# Mutating a nanobody against proteic killer suppression protein

The starting design is a 113-residue nanobody modelled against proteic killer suppression protein from Pseudomonadota, possibly a single domain of it. All structures and binding outcomes here are computer predictions, not measurements. Residues are numbered sequentially along each chain, without an antibody numbering scheme.

Target: MIVSFRHKGLEILYRTGSARGVQAAHASKLNRILAALDAAATATELNQPGYKLHPLKGGLRGHWSVWVSGNWRVTFRFVGADVELVDYQHYH

Starting nanobody: EVQLVESGGGVVQPGGSLRLSCVASRITVSGRKMAWYRQTPGNQRDWLATIFPKGSTDYADSVKGRFTVSRDNAKNTVYLQMNSLRPEDTALYYCRDFLDGYWGQGTLVTVSS

The predicted pose of the binder on its target:
Amino acid sequence: MIVSFRHKGLEILYRTGSARGVQAAHASKLNRILAALDAAATATELNQPGYKLHPLKGGLRGHWSVWVSGNWRVTFRFVGADVELVDYQHYH
Amino acid sequence: EVQLVESGGGVVQPGGSLRLSCVASRITVSGRKMAWYRQTPGNQRDWLATIFPKGSTDYADSVKGRFTVSRDNAKNTVYLQMNSLRPEDTALYYCRDFLDGYWGQGTLVTVSS
Repeated sequence: MIVSFRHKGLEILYRTGSARGVQAAHASKLNRILAALDAAATATELNQPGYKLHPLKGGLRGHWSVWVSGNWRVTFRFVGADVELVDYQHYH
Repeated sequence: EVQLVESGGGVVQPGGSLRLSCVASRITVSGRKMAWYRQTPGNQRDWLATIFPKGSTDYADSVKGRFTVSRDNAKNTVYLQMNSLRPEDTALYYCRDFLDGYWGQGTLVTVSS
């Protein structure tokens, strides 16, 4: 289950359903990604069609990425069956 | 096809209690993230409470300690127990499914002496 966020707007979406802190067009897919993260025991369970799951390198080694839309992604790290540091960010 | 039907609203005196129900069809409430909101005329819907798939709950500060969200999987129903009601709790109350974004039609709660 998700235990922490890096992105405040995504945390508000997760807790309350308010999309004020995220792009409105992404809200539906973000809700589905968040539900999958809550249900997952391992990162590989996020390997779903359209998610483009992949591991990250460098300063985010040990984190994973799933695709939202365009250049946007959700990143996260598993610690056991819990998910931490969930972030929502733009690719470069 | 999917319906969420709220009920249990009514008129109650300050300090009173009500239990609202949200009966779902064509989706199951078990393992779903569900929430309650309320709305007064001319205002946006305010979030009140969330029940998470595994049963944990979260509340807005304005209702924490007075309201309790729960579910009964056998009846496919989500509840909002409202205690210590105040006139400012007067509103139209909605339930919502987070995953697909379905809303109910609402049930009116009026707190008045």

The nanobody sits against target residues Tyr14 to Gly17, where a helix ends in a loop. It donates hydrogen bonds to that backbone from Lys33 in CDR1, Tyr37 in the framework, Thr50 in CDR2 and Arg96 in CDR3, while its Trp47, Phe52 and Phe98 pack against the same stretch.

Its Asp58 and Asp100 form salt bridges with target Arg15 and Arg32, respectively. Nanobody Leu99 also rests on Arg32, and Gln44 hydrogen-bonds to target Arg20. Each design below is made from the running best and compared with it.

## F98H/D100Y

The CDR3 pair F98H/D100Y is expected to hurt. Phe98 lies across target Arg15, Thr16 and Gly17, and Asp100 pairs with Arg32, but the mutant has no reliable pose. The more polar ring at 98, the lost charge at 100, or both may be responsible.

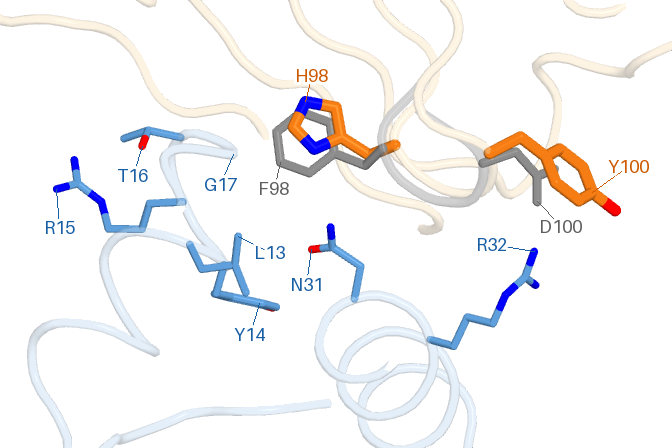
F98H/D100Y, overlaid on the earlier pose near target Arg15 to Gly17 and Arg32, with old side chains gray, new ones orange and target residues blue. The close-ups each come from a single predicted structure, whose polar contacts are dashed; the text counts only contacts that most of the models share.

## F98M

With F98M, predicted binding is essentially unchanged. Methionine touches only target Thr16, where phenylalanine also covers Arg15 and Gly17, so the ring's wider reach seems to add little. The starting design remains the running best.

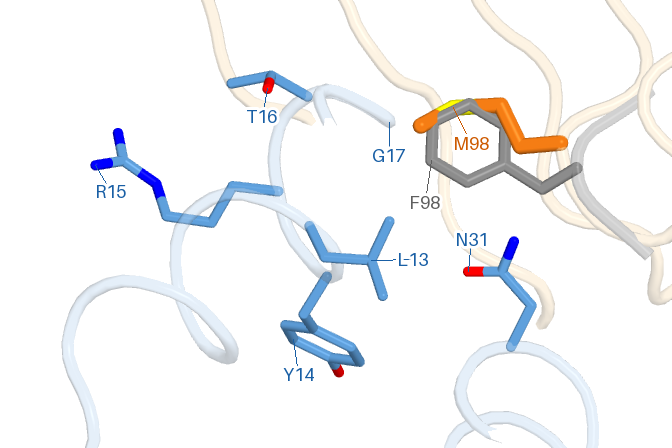
F98M beside target Arg15, Thr16 and Gly17.

## K33R

K33R, in CDR1, is predicted to boost binding. Lysine hydrogen-bonds to the backbone of target Tyr14. Arginine keeps that bond, packs against Tyr14, and adds bonds to the Leu13 backbone and to Asn31, although nanobody Phe98 loses touch with Arg15.

The charge is the same, so the gain probably comes from the broad guanidinium group, which can serve several acceptors at once. Arg33 is carried forward.

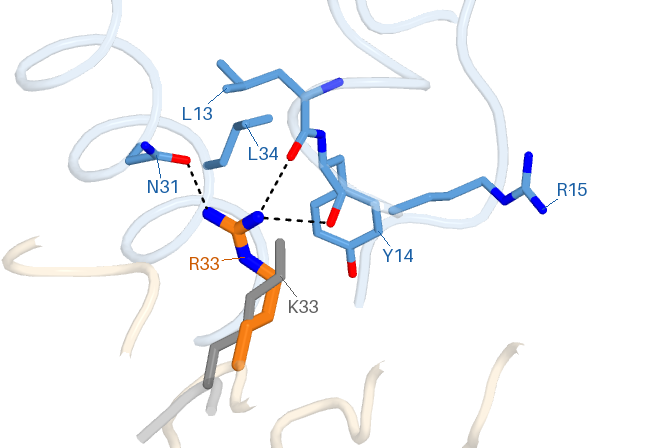
K33R with target Leu13, Tyr14 and Asn31.

## F52L/D58H

Predicted binding is stronger with F52L/D58H, both in CDR2. Phe52 has come to touch target Tyr14 and Arg15, whereas leucine touches only Tyr14. His58 packs against Arg15 in place of the aspartate's salt bridge, and nanobody Thr50 gains packing on that arginine as Trp47 loses it.

The salt bridge is evidently dispensable, though neither mutation can be credited alone. Both join the running best.

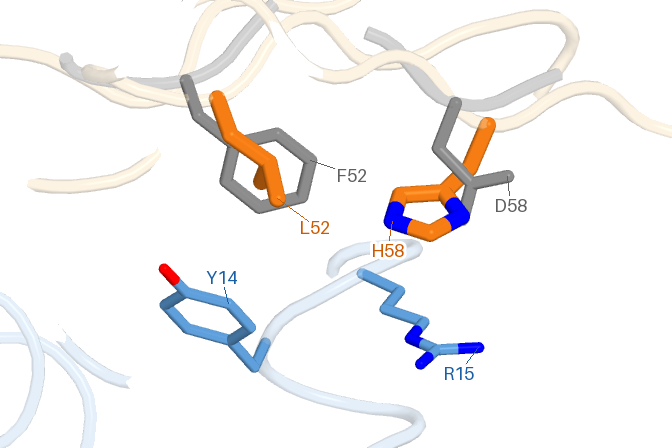
F52L/D58H next to target Tyr14 and Arg15.

## L52D

L52D is predicted to diminish binding sharply. Leucine offers target Tyr14 a nonpolar surface, and with aspartate the complex cannot be placed with confidence. A carboxylate beside this ring would plausibly shed water without finding a compensating partner.

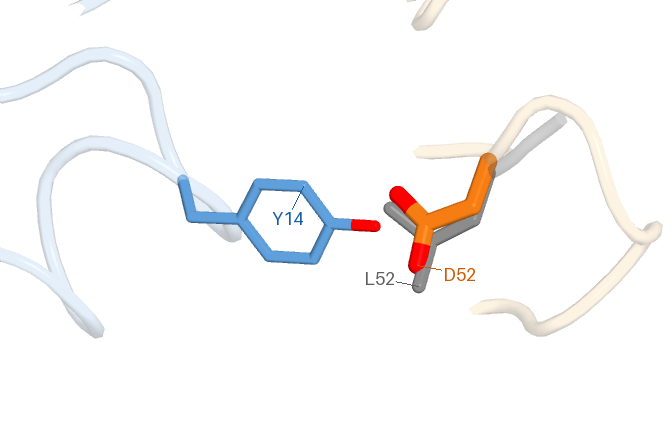
L52D, superimposed on the earlier pose beside target Tyr14.

## L52G/F98L

Together, L52G/F98L are expected to help. Gly52 gives up the packing on target Tyr14, and Leu98 keeps phenylalanine's contact with Gly17 but not with Thr16. Nanobody Trp47 now packs on Arg15 and bonds to its backbone, Lys54 bonds to the backbone of target Asp38, and Thr50 loses its packing on Arg15.

Smaller side chains may let the neighbors settle more favorably, but the two effects cannot be separated. Both mutations are kept.

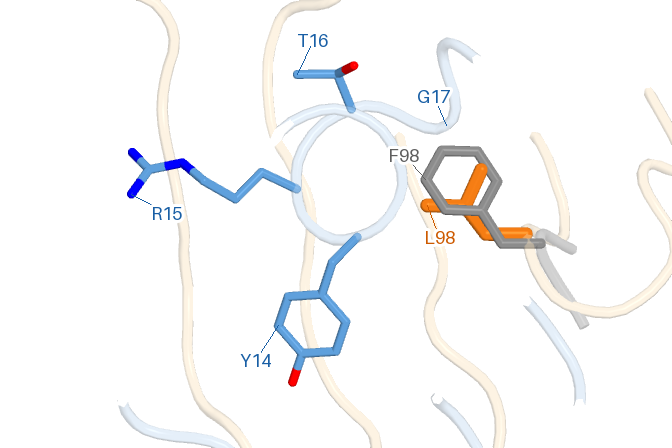
F98L near target Thr16 and Gly17.

## R33K/L99Q

Under R33K/L99Q, predicted binding is much weaker, and no dependable pose emerges. The pair removes the arginine that links target Leu13, Tyr14 and Asn31, and puts a polar amide where CDR3's Leu99 rests on Arg32. Either change could contribute.

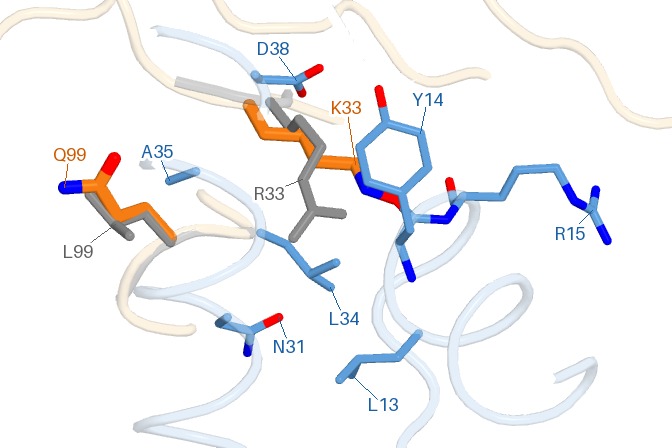
R33K/L99Q with target Leu13, Tyr14 and Asn31.

## T50Y

T50Y is expected to hurt badly. The short threonine in CDR2 hydrogen-bonds to the backbone of target Arg15, while the tyrosine mutant has no trustworthy pose. A position this close to the target's main chain probably cannot fit a large ring and still make the bond.

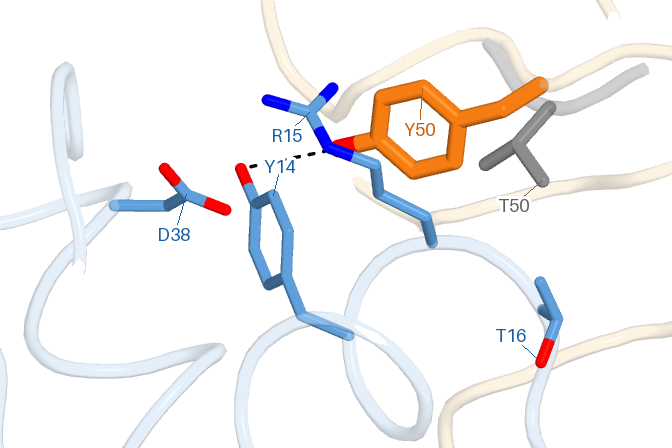
T50Y near target Tyr14, Arg15 and Thr16.

## T50Y/H58D

Combining the mutations T50Y/H58D is predicted to diminish binding greatly. Tyr50 packs on target Arg15 but lacks threonine's backbone bond, and Asp58 trades histidine's packing for a salt bridge. Nanobody Trp47 loses its packing on Arg15, while Leu98 picks up Thr16. Restoring the charge pair does not rescue the tyrosine.

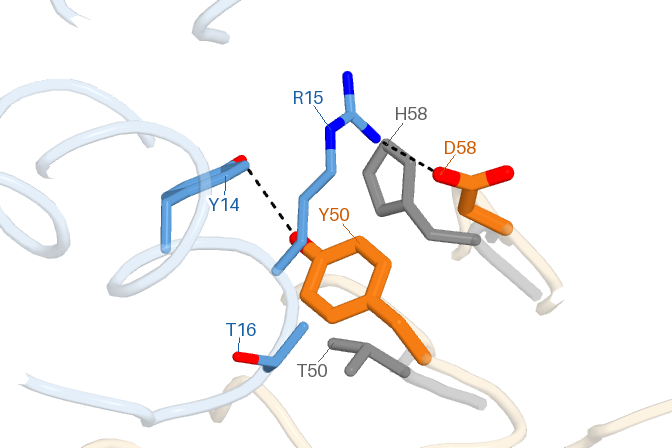
T50Y/H58D around target Arg15.

## D100G

Predicted binding is far weaker with D100G. Aspartate forms a salt bridge with target Arg32, and glycine makes no lasting contact. This charge pair appears to anchor CDR3, although glycine may also loosen the loop.

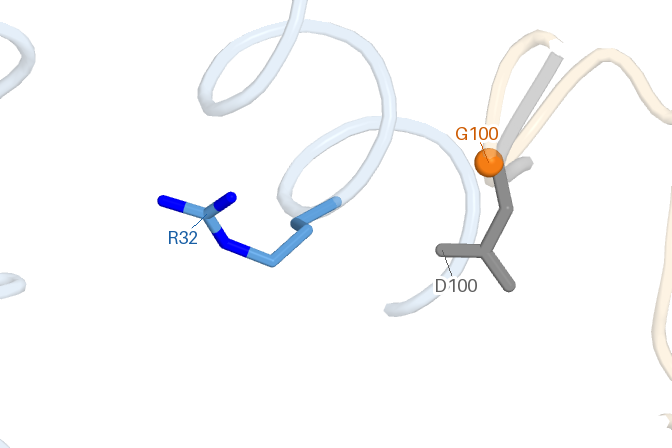
D100G opposite target Arg32.

## H58W

H58W is predicted to boost binding. Histidine packs only against target Arg15, while tryptophan spans both Arg15 and Tyr14, and nanobody Thr50 regains its packing on Arg15. The broad indole likely suits both the flat face of an arginine and a neighboring aromatic residue. Trp58 enters the running best.

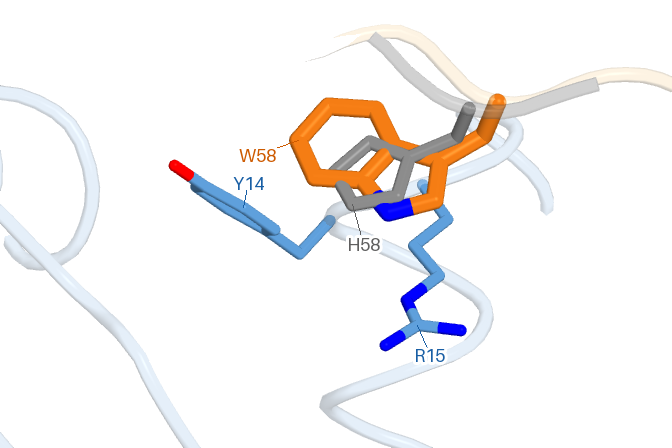
H58W against target Tyr14 and Arg15.

## R33V

The mutation R33V is expected to hurt severely, and the model finds no convincing pose. Valine is short and has no side-chain donors, so it cannot reproduce arginine's bonds to target Leu13, Tyr14 and Asn31.

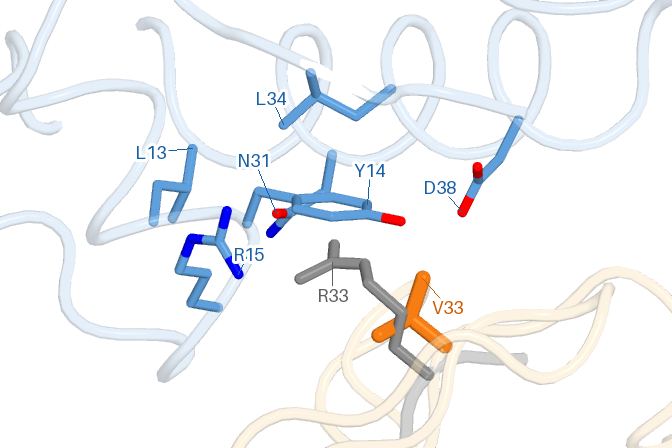
R33V with target Leu13, Tyr14 and Asn31.

## L98A

With L98A, predicted binding becomes much weaker. In the running best, Leu98 packs on target Gly17 and its backbone bonds to Asn31; the alanine mutant's placement is uncertain. A methyl group is probably too small to fill the space over the glycine and steady the loop.

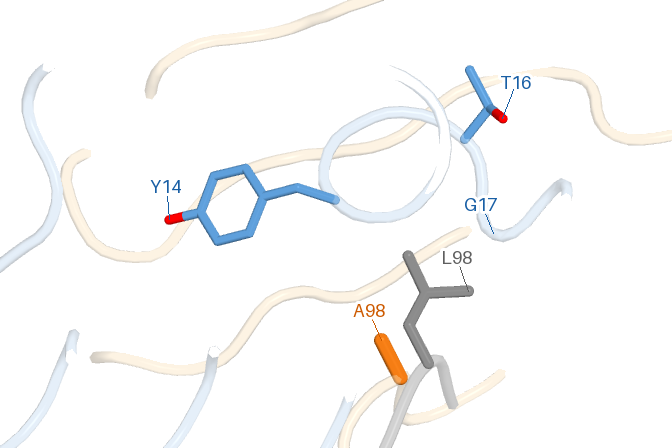
L98A near target Thr16 and Gly17.

## L98I

L98I is predicted to diminish binding. Isoleucine still packs on target Gly17 but lacks the backbone bond to Asn31. Nanobody Leu99 gains contact with Asn31, while Trp47 loses its bond to the Arg15 backbone. The isomers are equal in size, so branching next to the main chain may be what disturbs the fit.

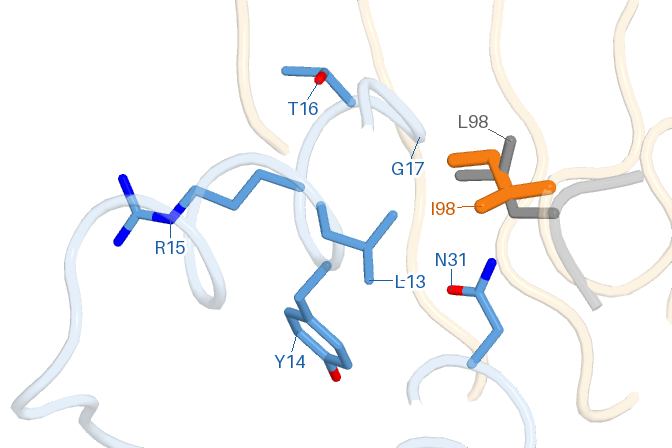
L98I with target Gly17 and Asn31.

## R33K

On its own, R33K is expected to hurt considerably. Lysine still packs on target Tyr14 and bonds to its backbone, but misses Leu13 and Asn31. Nanobody Trp47 also loses its bond to the Arg15 backbone, and Pro53 its packing on target Asp38. Positive charge alone does not seem to replace arginine's hydrogen-bond network.

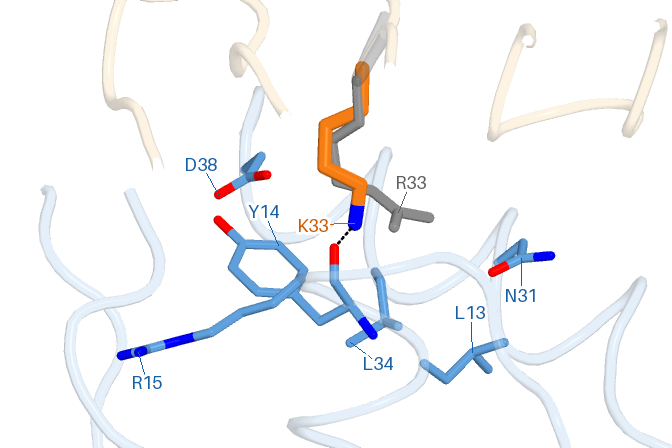
R33K beside target Leu13, Tyr14 and Asn31.

## W58D/D100G

For W58D/D100G, predicted binding is far weaker. Asp58 forms a salt bridge with target Arg15 instead of covering Tyr14 and Arg15, and Gly100 abandons Arg32. Nanobody Arg33, Thr50 and Lys54 also lose, respectively, the bond to Leu13, the packing on Arg15 and the packing on Met1. D100G was already costly alone, so the share due to W58D is unknown.

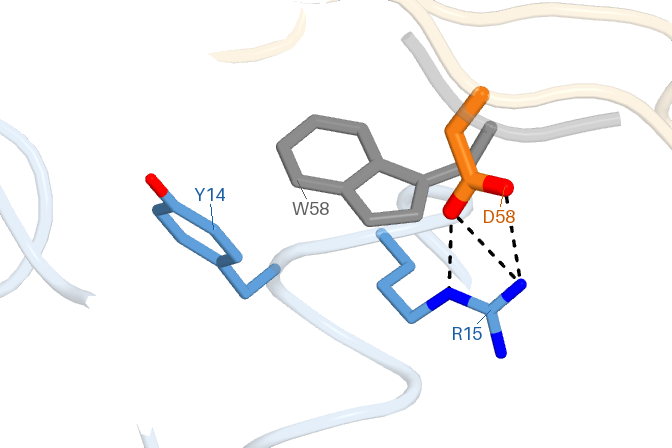
W58D beside target Tyr14 and Arg15.

## The resulting design

The best design overall carries K33R/F52G/D58W/F98L. Its predicted binding is much stronger than that of the starting nanobody, and its interface is modelled with confidence.

Final nanobody: EVQLVESGGGVVQPGGSLRLSCVASRITVSGRRMAWYRQTPGNQRDWLATIGPKGSTWYADSVKGRFTVSRDNAKNTVYLQMNSLRPEDTALYYCRDLLDGYWGQGTLVTVSS

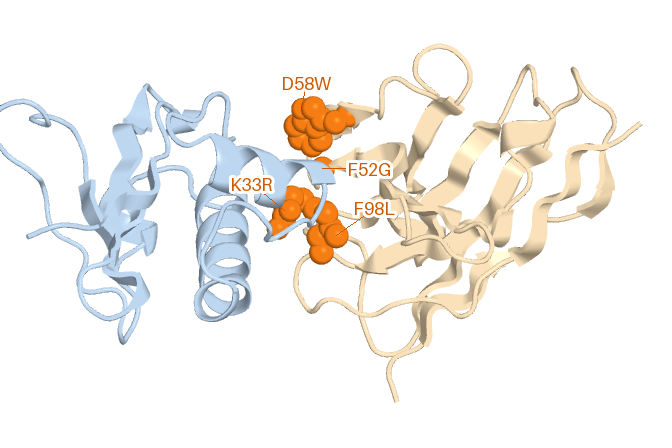
The final complex, with the target pale blue, the nanobody pale orange and the side chains that differ from the start as orange spheres.

## What this target wants from a binder

The predictions favor a binder that hydrogen-bonds along the target backbone from Leu13 to Gly17. Arginine at nanobody position 33 is central, since it also reaches target Asn31, and a small polar threonine suits position 50. Nanobody Tyr37, Trp47 and Arg96 supply the other backbone bonds, though they were never varied.

The target's arginines appear to want different partners. Arg15, with Tyr14 beside it, favors a broad aromatic side chain at nanobody position 58, whereas Arg32 favors aspartate at 100, with Leu99 alongside. Leucine at 98 fits over target Gly17. Position 52 can do without a side chain, and nearby Pro53 and Lys54 extend the interface to target Asp38 and Met1.

The changes to avoid, according to these predictions, are lysine or valine at 33, a bulky ring at 50, aspartate at 52, alanine or isoleucine at 98, and loss of the acidic side chain at 100.